# Reading a Nanobody Interface, One Substitution at a Time

The target is a nuclear transport factor 2 family protein from Pseudonocardiaceae, and the sequence shown may be one domain of it.

Target sequence: MTGPDAVSVLAGFYDSYRSRNWSELAERTGPDAVWRQAASLPWAGEWKGADGFAAMMARIAECATLTVTGNRSTALGADGVLVEVDATFTARTSGRSLDTRVLELYRVRDGLVDGADAFYLDTHALAGLLAESAGPR

The binder is a nanobody, a single antibody domain that reaches its target mostly through three loops, CDR1 to CDR3.

Starting design: QVQLVESGGGLVQAGGSLRLSCGASGTNSGIFTAGWYRQASGKQRELVASIGIAGSTDYADSVKGRFTISRDNAKNTVYLQMNSLKPEDTAVYYCKAPILSGNELGQYWGQGTQVTVSS

Backbone model:
């Protein structure tokens, strides 16, 4: 196979994201791409296309500051990538933080990112962090 | 430090127009999905318009057909063109957006710009 592999396709998407090249990020995103998020979190559901990806990230940012402290990508056959993400979520309401891990199963189709399903090490802990009320501080 | 900065507010007569701008200060930052919000005196802050990174838009019913949100990704700037302004549009207008800076994604609000529409 001489075309780009799935890890390389996803790397191009991430490079566009990190360089804030939104037009390029949209061009690297499949028109029917879907990001699926855990039902117990405030950003639950399906987020479609490049604008869906951005809206999902906006919803996360409304709830928490997200800091990615590490990631590693592993090919899953021809069309899939497992991304292991080390992340810190700092709740905007309380200022408290949770260090955790998220697995993202990315799909690649026709040389474009086709979305991902997100799996959290501990959705209960994260949901609990986000539900804490901000006391007087 | 990264900030969102609004400009373009002011005093205008009913039926007039204003164009608001929102830009991110600082290097190596990017405005993600952005929204314009407004807060009239004594009222809750409400969403006016939003725009995605690929250009999809959404508007409050009270401003549809009169306001247009747009973005210029090369300038890292979001705009709100406000036409046919009414006294009911009088409010402080705020830009809100997630900003990616380094490995950190956070939510930011601008400080607001006053729009006053006189009868």
């Amino acid at each position: 196979m001489t075309g780009p592999d799935a890890v390389s396709v996803l790397a191009g998407f991430y490079d566009s994201y990190r360089s804030r090249n939104w037009s390029e990020l949209a061009e690297r995103t499949g028109p029917d791409a879907v990001w699926r998020q855990a039902a117990s979190l405030p950003w639950a559901g399906e987020w479609k296309g490049a604008d869906g990806f951005a809206a999902m990230m906006a919803r996360i940012a409304e709830c928490a500051t997200l800091t990615v402290t590490g990631n590693r990508s592993t090919a899953l056959g021809a069309d899939g990538v497992l991304v292991e993400v080390d992340a810190t979520f700092t709740a905007r309401t309380s200022g408290r933080s949770l260090d955790t891990r998220v697995l993202e199963l990315y799909r690649v189709r026709d040389g474009l990112v086709d979305g991902a399903d997100a799996f959290y090490l501990d959705t209960h802990a994260l949901a609990g962090l986000l539900a804490e009320s901000a006391g007087p501080r | 430090q990264v900030q969102l900065v609004e400009s373009g507010g002011g005093l205008v007569q009913a039926g007039g127009s204003l164009r608001l701008s929102c830009g991110a200060s600082g290097t190596n930052s990017g405005i993600f999905t952005a929204g314009w919000y407004r807060q009239a005196s004594g009222k809750q802050r409400e969403l006016v318009a939003s725009i995605g990174i690929a250009g999809s838009t959404d508007y409050a019913d009270s401003v549809k057909g009169r306001f247009t949100i747009s973005r210029d990704n090369a300038k890292n700037t979001v705009y709100l063109q406000m036409n046919s302004l009414k006294p009911e549009d009088t409010a402080v207008y705020y830009c809100k957006a997630p900003i990616l800076s380094g490995n950190e994604l956070g939510q930011y609000w601008g400080q607001g710009t006053q729009v006053t529409v006189s009868s």

Residues are numbered sequentially along each chain shown. All structures here are computed models, and each change in binding is a structure prediction model's own judgement of the interface, not a laboratory measurement.

The starting nanobody sits across target helices and the edge of a strand. CDR1 places Phe32 on a greasy patch containing the target's Trp22, Ala54 and Met57. CDR2 lies by the target's Asp51. CDR3 runs along the strand at Leu66 and Val68, with Lys96 forming a salt bridge to the target's Glu62.

The starting design is the first baseline. A mutant replaces it only by coming out ahead in the prediction; otherwise the baseline stays as it is.

## 1. Leu100Trp

In CDR3, Leu100 packs on the target's Tyr17 and Arg20, and its backbone hydrogen-bonds to Arg20. What does a large aromatic ring do here?

Result: the mutant is predicted to bind about as well as the baseline. Trp100 packs on Tyr17 and Val68 and hydrogen-bonds to Tyr17, but the backbone bond to Arg20 is gone. These gains and losses may roughly cancel.

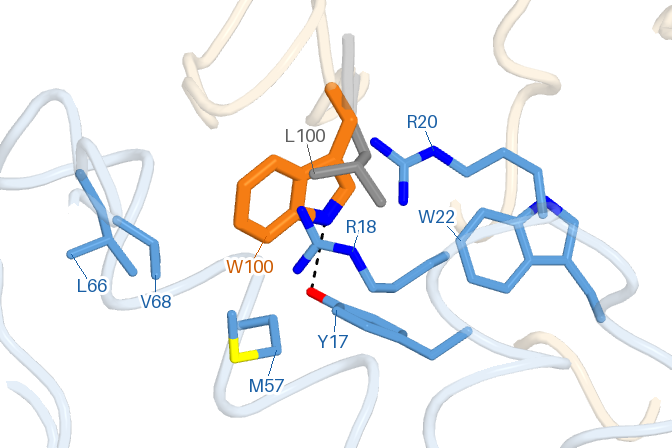
Leu100Trp, with the old side chain in gray, the new one in orange and target residues including Tyr17, Arg20, Trp22 and Val68 in blue. Throughout, dashed lines are the polar contacts of just the one model drawn; the text follows the consensus of the predictions, so the two can differ.

## 2. Thr33Glu

Thr33, in CDR1, packs on the target's Ala54, and its side chain hydrogen-bonds to that residue's backbone. Can a longer, negatively charged side chain take over?

Result: the modelled interaction is essentially unchanged. Glu33 loses the hydrogen bond and packs on the target's Ala55 instead. Elsewhere, the binder's Asn73 and Gly102 gain hydrogen bonds to Ser23 and Arg20, which may compensate.

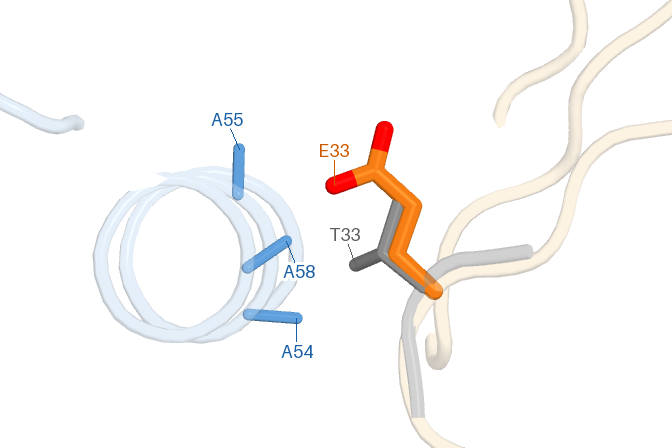
Thr33Glu beside target residues Ala54, Ala55 and Ala58.

## 3. Asn28Asp

Asn28, in CDR1, hydrogen-bonds to the target's Arg20 through its backbone. Does a negative charge beside that positive residue help?

Result: the mutant lands level with the baseline in the prediction. Asp28 keeps the backbone bond and adds a salt bridge to Arg20. Perhaps the new attraction is offset by the cost of taking both charges out of water.

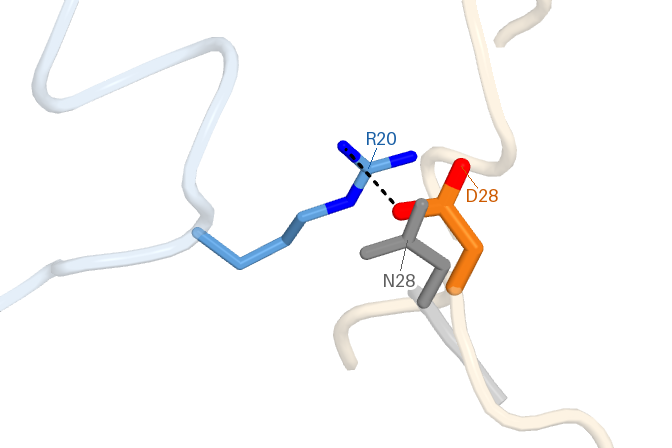
Asn28Asp beside the target's Arg20.

## 4. Ile53Leu + Pro98Ala

Ile53, in CDR2, packs on the target's Trp22 and Ala54, while its backbone bonds to Asp51. Pro98, in CDR3, packs on the target's Ala58. What happens when one greasy side chain is reshaped and the proline is replaced by alanine?

Result: this mutant comes out ahead in the prediction and becomes the new baseline. Leu53 keeps its contacts and adds Leu25; Ala98 still packs on Ala58. Leu100 now reaches Trp22, Gly102 gains a backbone bond to Arg20, and the side chain of Gln107 bonds to the backbone of Ala58. In exchange, Asn103 and Leu105 lose their hydrogen bonds to the strand. Better greasy contact may contribute, but the pair was tested together, so neither substitution earns the credit alone.

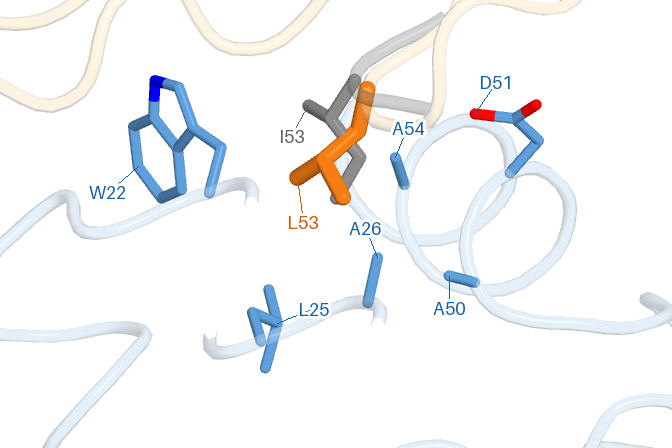
Ile53Leu beside target residues including Trp22, Leu25, Asp51 and Ala54.

## 5. Leu100Tyr

In the new baseline, Leu100 packs on the target's Tyr17, Arg20 and Trp22 and keeps its backbone bond to Arg20. Does tyrosine, aromatic but able to hydrogen-bond, suit the same place?

Result: the substitution is predicted to destabilize the complex badly. Tyr100 packs on the same three residues, but the backbone bonds from positions 100 and 102 to Arg20 disappear. That loss may matter, though Leu100Trp also lost the bond at position 100 without a predicted penalty, in the earlier baseline.

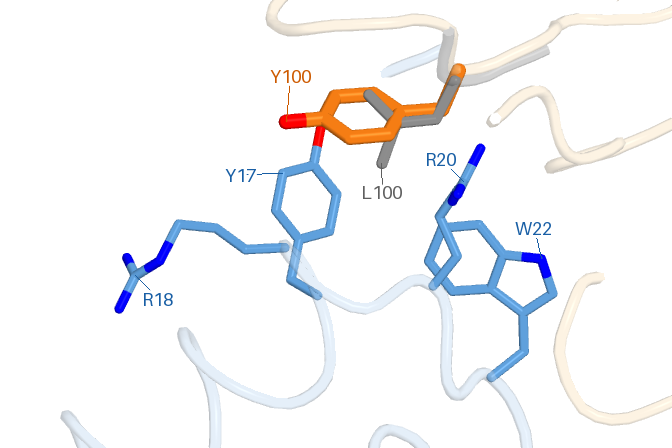
Leu100Tyr beside target residues Tyr17, Arg18, Arg20 and Trp22.

## 6. Gly102Gln + Gln107Tyr

Both residues are in CDR3. The backbone of Gly102 bonds to the target's Arg20; Gln107 packs on Ala61 and Glu62, and its side chain bonds to the backbone of Ala58. Can bulkier side chains hold these places?

Result: the mutant falls behind in the prediction. Gln102 has only marginal contact with Arg20, and Tyr107 keeps its packing but not its hydrogen bond. Losing both polar links is a plausible reason, though the trial cannot separate the two substitutions.

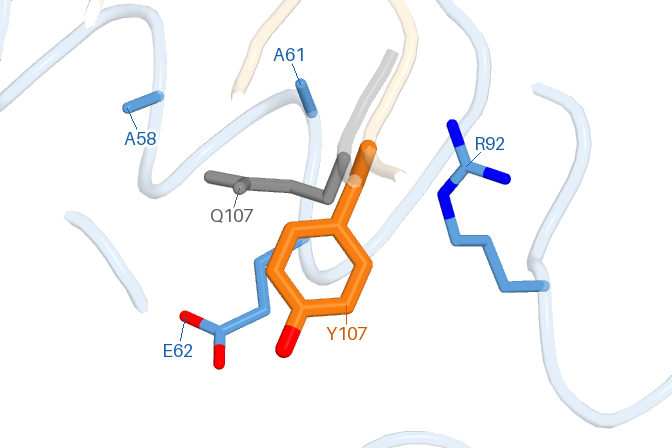
Gln107Tyr beside target residues Ala58, Ala61, Glu62 and Arg92.

## 7. Phe32Leu + Gly52Arg

Phe32 packs on the target's Tyr17, Trp22, Phe53, Ala54 and Met57. Gly52, in CDR2, has little contact with Asp51. What if the ring shrinks to leucine while a positive charge arrives near Asp51?

Result: no real change is predicted. Leu32 gives up Tyr17 and Phe53, while Arg52 packs on Asp51. Thr33, Lys96 and Asn103 also pick up contacts, which may balance the smaller greasy surface.

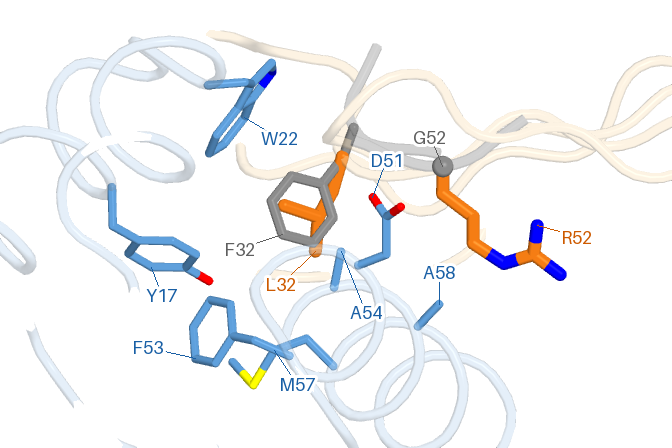
Phe32Leu + Gly52Arg beside target residues including Trp22, Asp51, Ala54 and Met57.

## 8. Leu100Phe

Leu100 still packs on the target's Tyr17, Arg20 and Trp22, with its backbone bonded to Arg20. Does an aromatic ring without tyrosine's hydroxyl fare differently?

Result: the modelled interaction gets much weaker. Phe100 packs on the same residues but loses the backbone bond. Since Tyr100 also does very poorly, its hydroxyl is unlikely to be the whole problem; the contacts alone do not explain so large a drop.

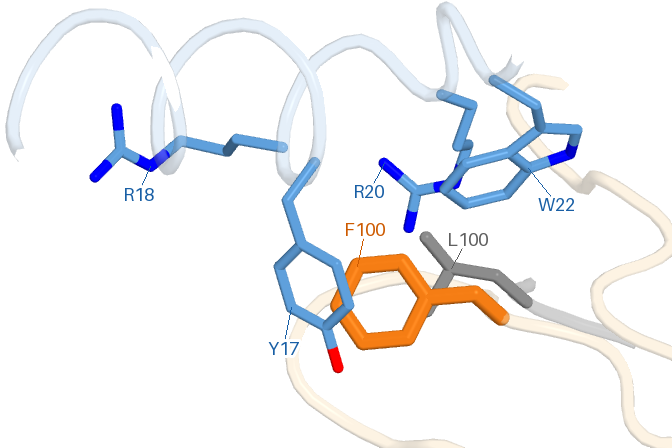
Leu100Phe beside target residues Tyr17, Arg18, Arg20 and Trp22.

## 9. Gly52Met

Gly52 has little to offer the target's Asp51. Would a long, flexible, greasy side chain give it a role?

Result: the mutant and the baseline are predicted to be about equal. Met52 packs on the target's Asp51 and Ala55, and Asn103 and Leu105 regain their bonds to the strand. However, Leu53 and Ser56 lose hydrogen bonds to Asp51, a likely trade-off.

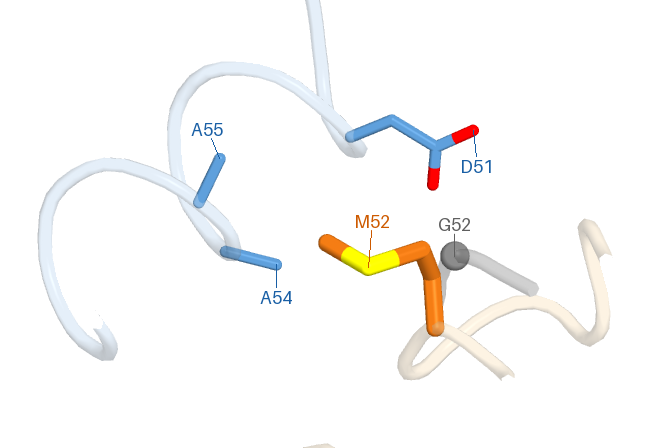
Gly52Met beside target residues Asp51, Ala54 and Ala55.

## 10. Phe32Trp + Gly52Asp

Phe32 covers the greasy patch around the target's Trp22 and Met57, and Gly52 sits near Asp51. What follows from a larger ring at one position and a negative charge at the other?

Result: this mutant comes out far behind in the prediction. The model finds no placement it trusts, so the new contacts cannot be read. Asp52 near the target's Asp51 would put like charges together, and Trp32 may be too bulky; the trial cannot tell which matters.

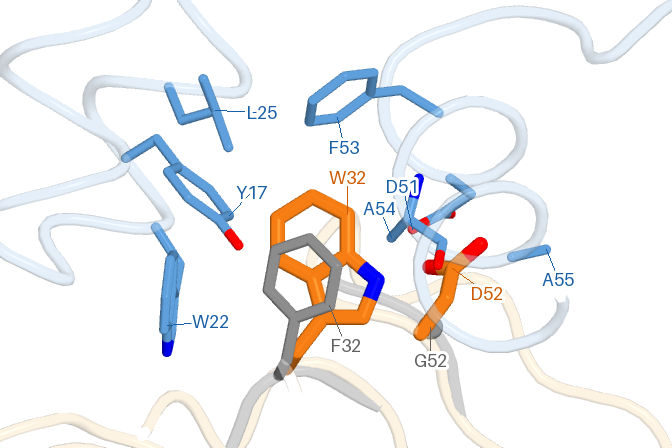
Phe32Trp + Gly52Asp, laid onto the earlier design's pose, beside target residues including Tyr17, Trp22, Asp51 and Ala54.

## 11. Ile31Ser

In CDR1, Ile31 hydrogen-bonds to the target's Trp22 through its backbone. Does its side chain matter if that bond can survive without it?

Result: the substitution is expected to hurt severely. Ser31 keeps the backbone bond, and Asn103 and Leu105 even regain bonds to the strand, while Gln107 loses its bond to Ala58. The contacts do not account for the drop; perhaps the greasy isoleucine supports the loop from within the binder.

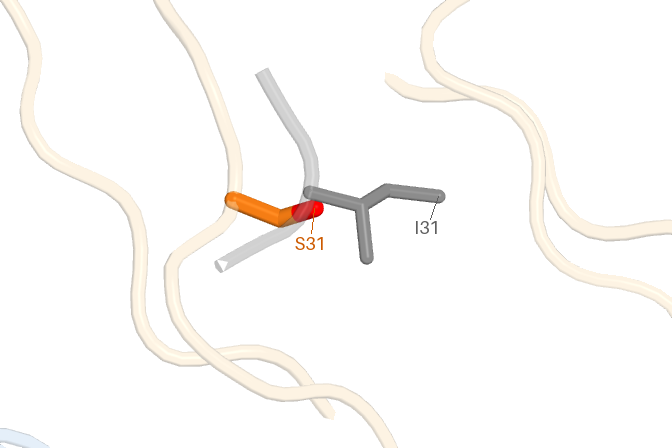
Ile31Ser, with no target residue close enough to be drawn.

## 12. Leu100Glu

Leu100 offers a greasy side chain to the target's Tyr17, Arg20 and Trp22. Could a negative charge, facing Arg20, do better?

Result: the mutant is predicted to bind less well. Glu100 forms a salt bridge with Arg20 and keeps the backbone bond there, but Gly102 loses its own. The charge probably does not repay the loss of a greasy side chain beside Tyr17 and Trp22.

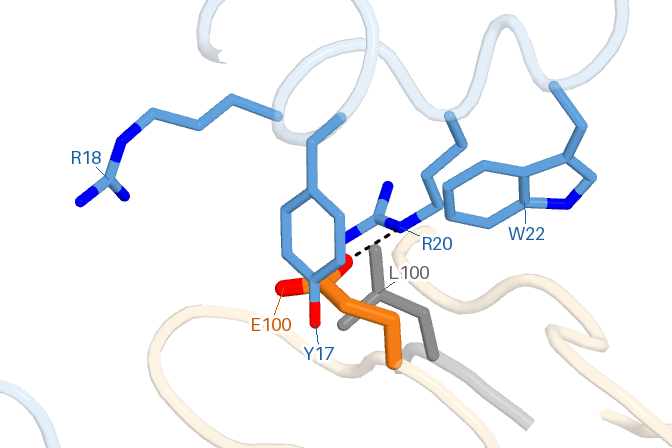
Leu100Glu beside target residues Tyr17, Arg18, Arg20 and Trp22.

## 13. Ala54Lys + Leu100Tyr

The binder's Ala54, in CDR2, bonds to the target's Asp51 through its backbone. Leu100 makes its usual contacts with Tyr17, Arg20 and Trp22. Can a positive charge near Asp51 accompany tyrosine at position 100?

Result: the pair comes out behind in the prediction. Lys54 keeps the backbone bond and packs on the target's Ala26, Ala50 and Asp51. Tyr100 packs well, yet the backbone bonds from positions 100 and 102 to Arg20 are lost. Tyr100 alone already does very poorly, so it may account for the deficit; the effect of Lys54 remains unclear.

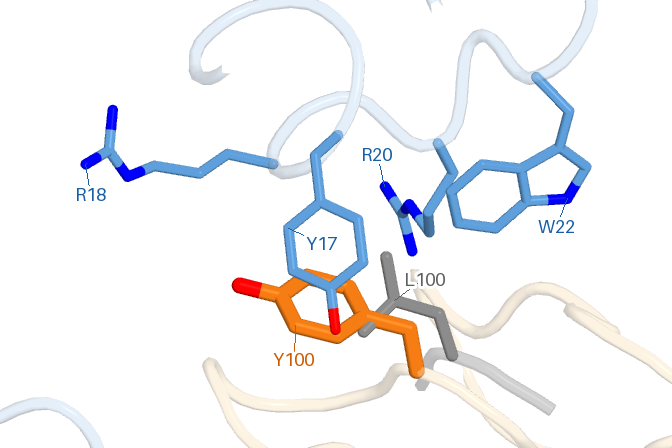
Leu100Tyr, from the mutant Ala54Lys + Leu100Tyr, beside target residues Tyr17, Arg18, Arg20 and Trp22.

## 14. Leu53Phe

Leu53 packs on the target's Trp22, Leu25 and Ala54, and its backbone bonds to Asp51. Does a flat aromatic ring use this greasy surface as well?

Result: the prediction shows no meaningful difference. Phe53 adds packing on the target's Ala26 and Ala50, but the backbone bonds from binder positions 53 and 54 to Asp51 disappear. Extra greasy contact may be paying for lost polar contact.

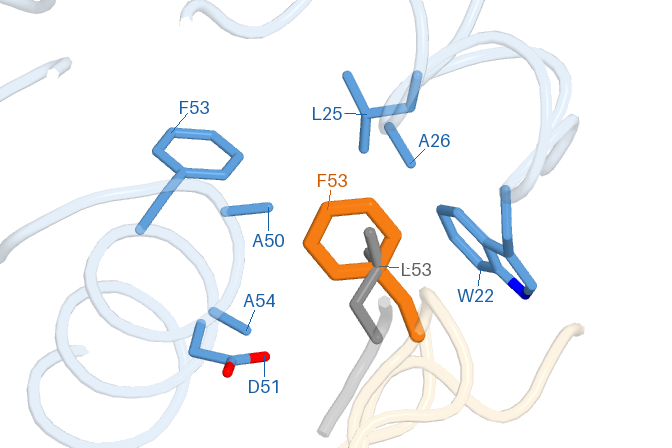
Leu53Phe beside target residues including Trp22, Leu25, Ala50 and Ala54.

## 15. Asn28Arg

Asn28 now bonds to the target's Arg20 through both its backbone and its side chain. What does a positive charge do beside another positive charge?

Result: the predicted binding holds steady. Arg28 keeps the backbone bond but loses the side-chain one, and sits close to a like charge. Asp28 was neutral too, so charge at this position seems to count for little.

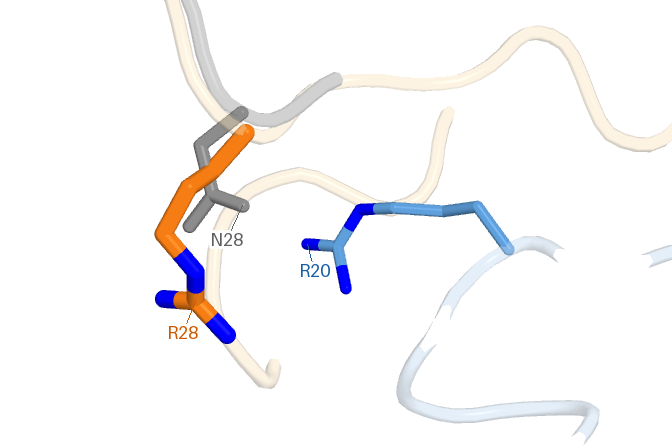
Asn28Arg beside the target's Arg20.

## 16. Gly30Leu + Ile31His

Gly30 lies near the target's Arg20 and Trp22 with little contact, while the backbone of Ile31 bonds to Trp22. Does greasy bulk at position 30 work alongside a polar ring at position 31?

Result: the mutant is predicted to destabilize the complex. Leu30 packs on Arg20 and Trp22, and His31 keeps its backbone bond, but Leu100 loses its bond to Arg20. Losing the greasy Ile31 may again be harmful, though Leu30 could share the blame.

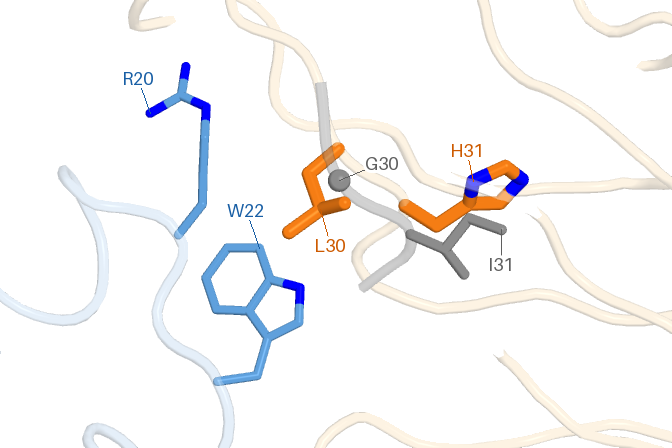
Gly30Leu + Ile31His beside target residues Arg20 and Trp22.

## 17. Phe32Ile

Phe32 spreads over the target's Tyr17, Trp22, Phe53, Ala54 and Met57. What if a smaller, branched, greasy side chain replaces the ring?

Result: the substitution is predicted to stabilize the complex, and this mutant becomes the baseline. Ile32 itself touches only Trp22 and Ala54. Around it, Thr33 packs on Ala58, Asn73 packs on Trp22, and Asn103 regains a backbone bond to Val68, while Leu100 loses Trp22 and Gln107 its bond to Ala58. A smaller side chain may let its neighbours fit better.

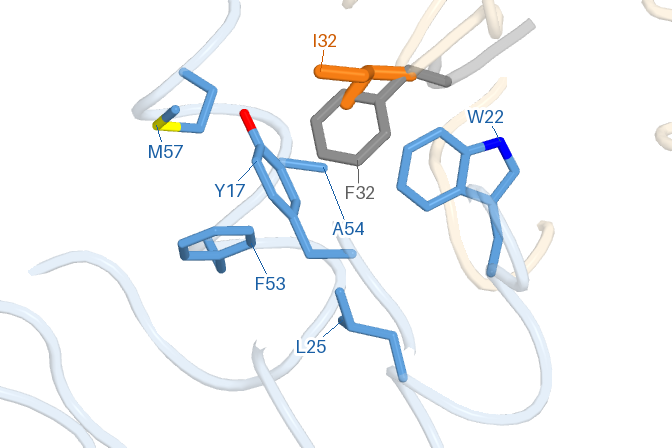
Phe32Ile beside target residues including Tyr17, Trp22, Ala54 and Met57.

## 18. Gly55Ser + Leu100Tyr

Gly55, in CDR2, has slight contact with the target's Asp51. In this baseline, Leu100 packs only on Tyr17. Is tyrosine now tolerated, with a small polar residue at position 55?

Result: the modelled interaction gets weaker. Ser55 still makes only slight contact, and Tyr100 packs on Tyr17 just as leucine does. The contacts do not explain the loss, and the two substitutions are not separated.

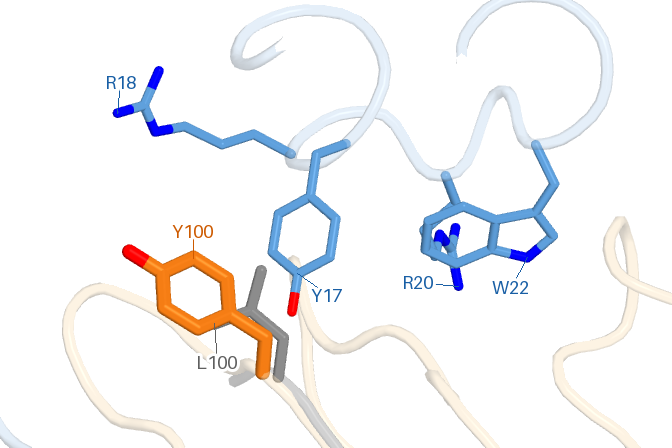
Leu100Tyr, from the mutant Gly55Ser + Leu100Tyr, beside target residues Tyr17, Arg18, Arg20 and Trp22.

## The best design and what this target wants

The overall best is the Phe32Ile mutant, which also carries Ile53Leu and Pro98Ala. It is predicted to bind far better than the starting design.

Final design: QVQLVESGGGLVQAGGSLRLSCGASGTNSGIITAGWYRQASGKQRELVASIGLAGSTDYADSVKGRFTISRDNAKNTVYLQMNSLKPEDTAVYYCKAAILSGNELGQYWGQGTQVTVSS

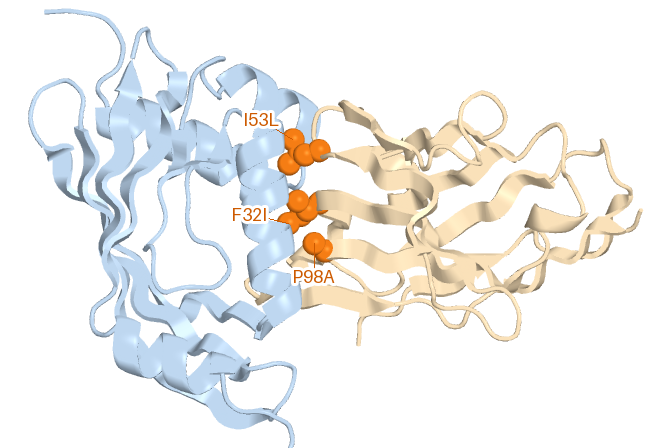
The whole final complex, with the target in pale blue, the binder in pale orange and the side chains that differ from the start as orange spheres.

The predictions favor greasy, well-fitted side chains on the patch around the target's Trp22 and Ala54. At position 32, isoleucine does best; leucine was neutral alongside Arg52, and tryptophan failed alongside Asp52. Position 53 accepts leucine or phenylalanine. Position 31 favors isoleucine, although its side chain does not touch the target.

Position 100 favors leucine. Tyrosine, phenylalanine and glutamate all fall behind; tryptophan was neutral, but only in the starting design. Touching the same target residues is therefore no guarantee of an equal prediction.

Polar and charged groups serve best at the edges. In the final model, Ser56 hydrogen-bonds to Asp51, Lys96 pairs with Glu62, and Asn103 and Leu105 bond to the strand at Val68 and Leu66. Leu105 also packs on Met57 and Ala61. These four positions were never changed, so keeping them is a cautious choice, not a tested rule. Position 28 tolerates either charge.

The predictions advise against a polar residue at position 31 and against swapping leucine at position 100. They also raise doubts, unresolved because edits came together, about a negative charge at position 52 and about changing Gly102 and Gln107 at once.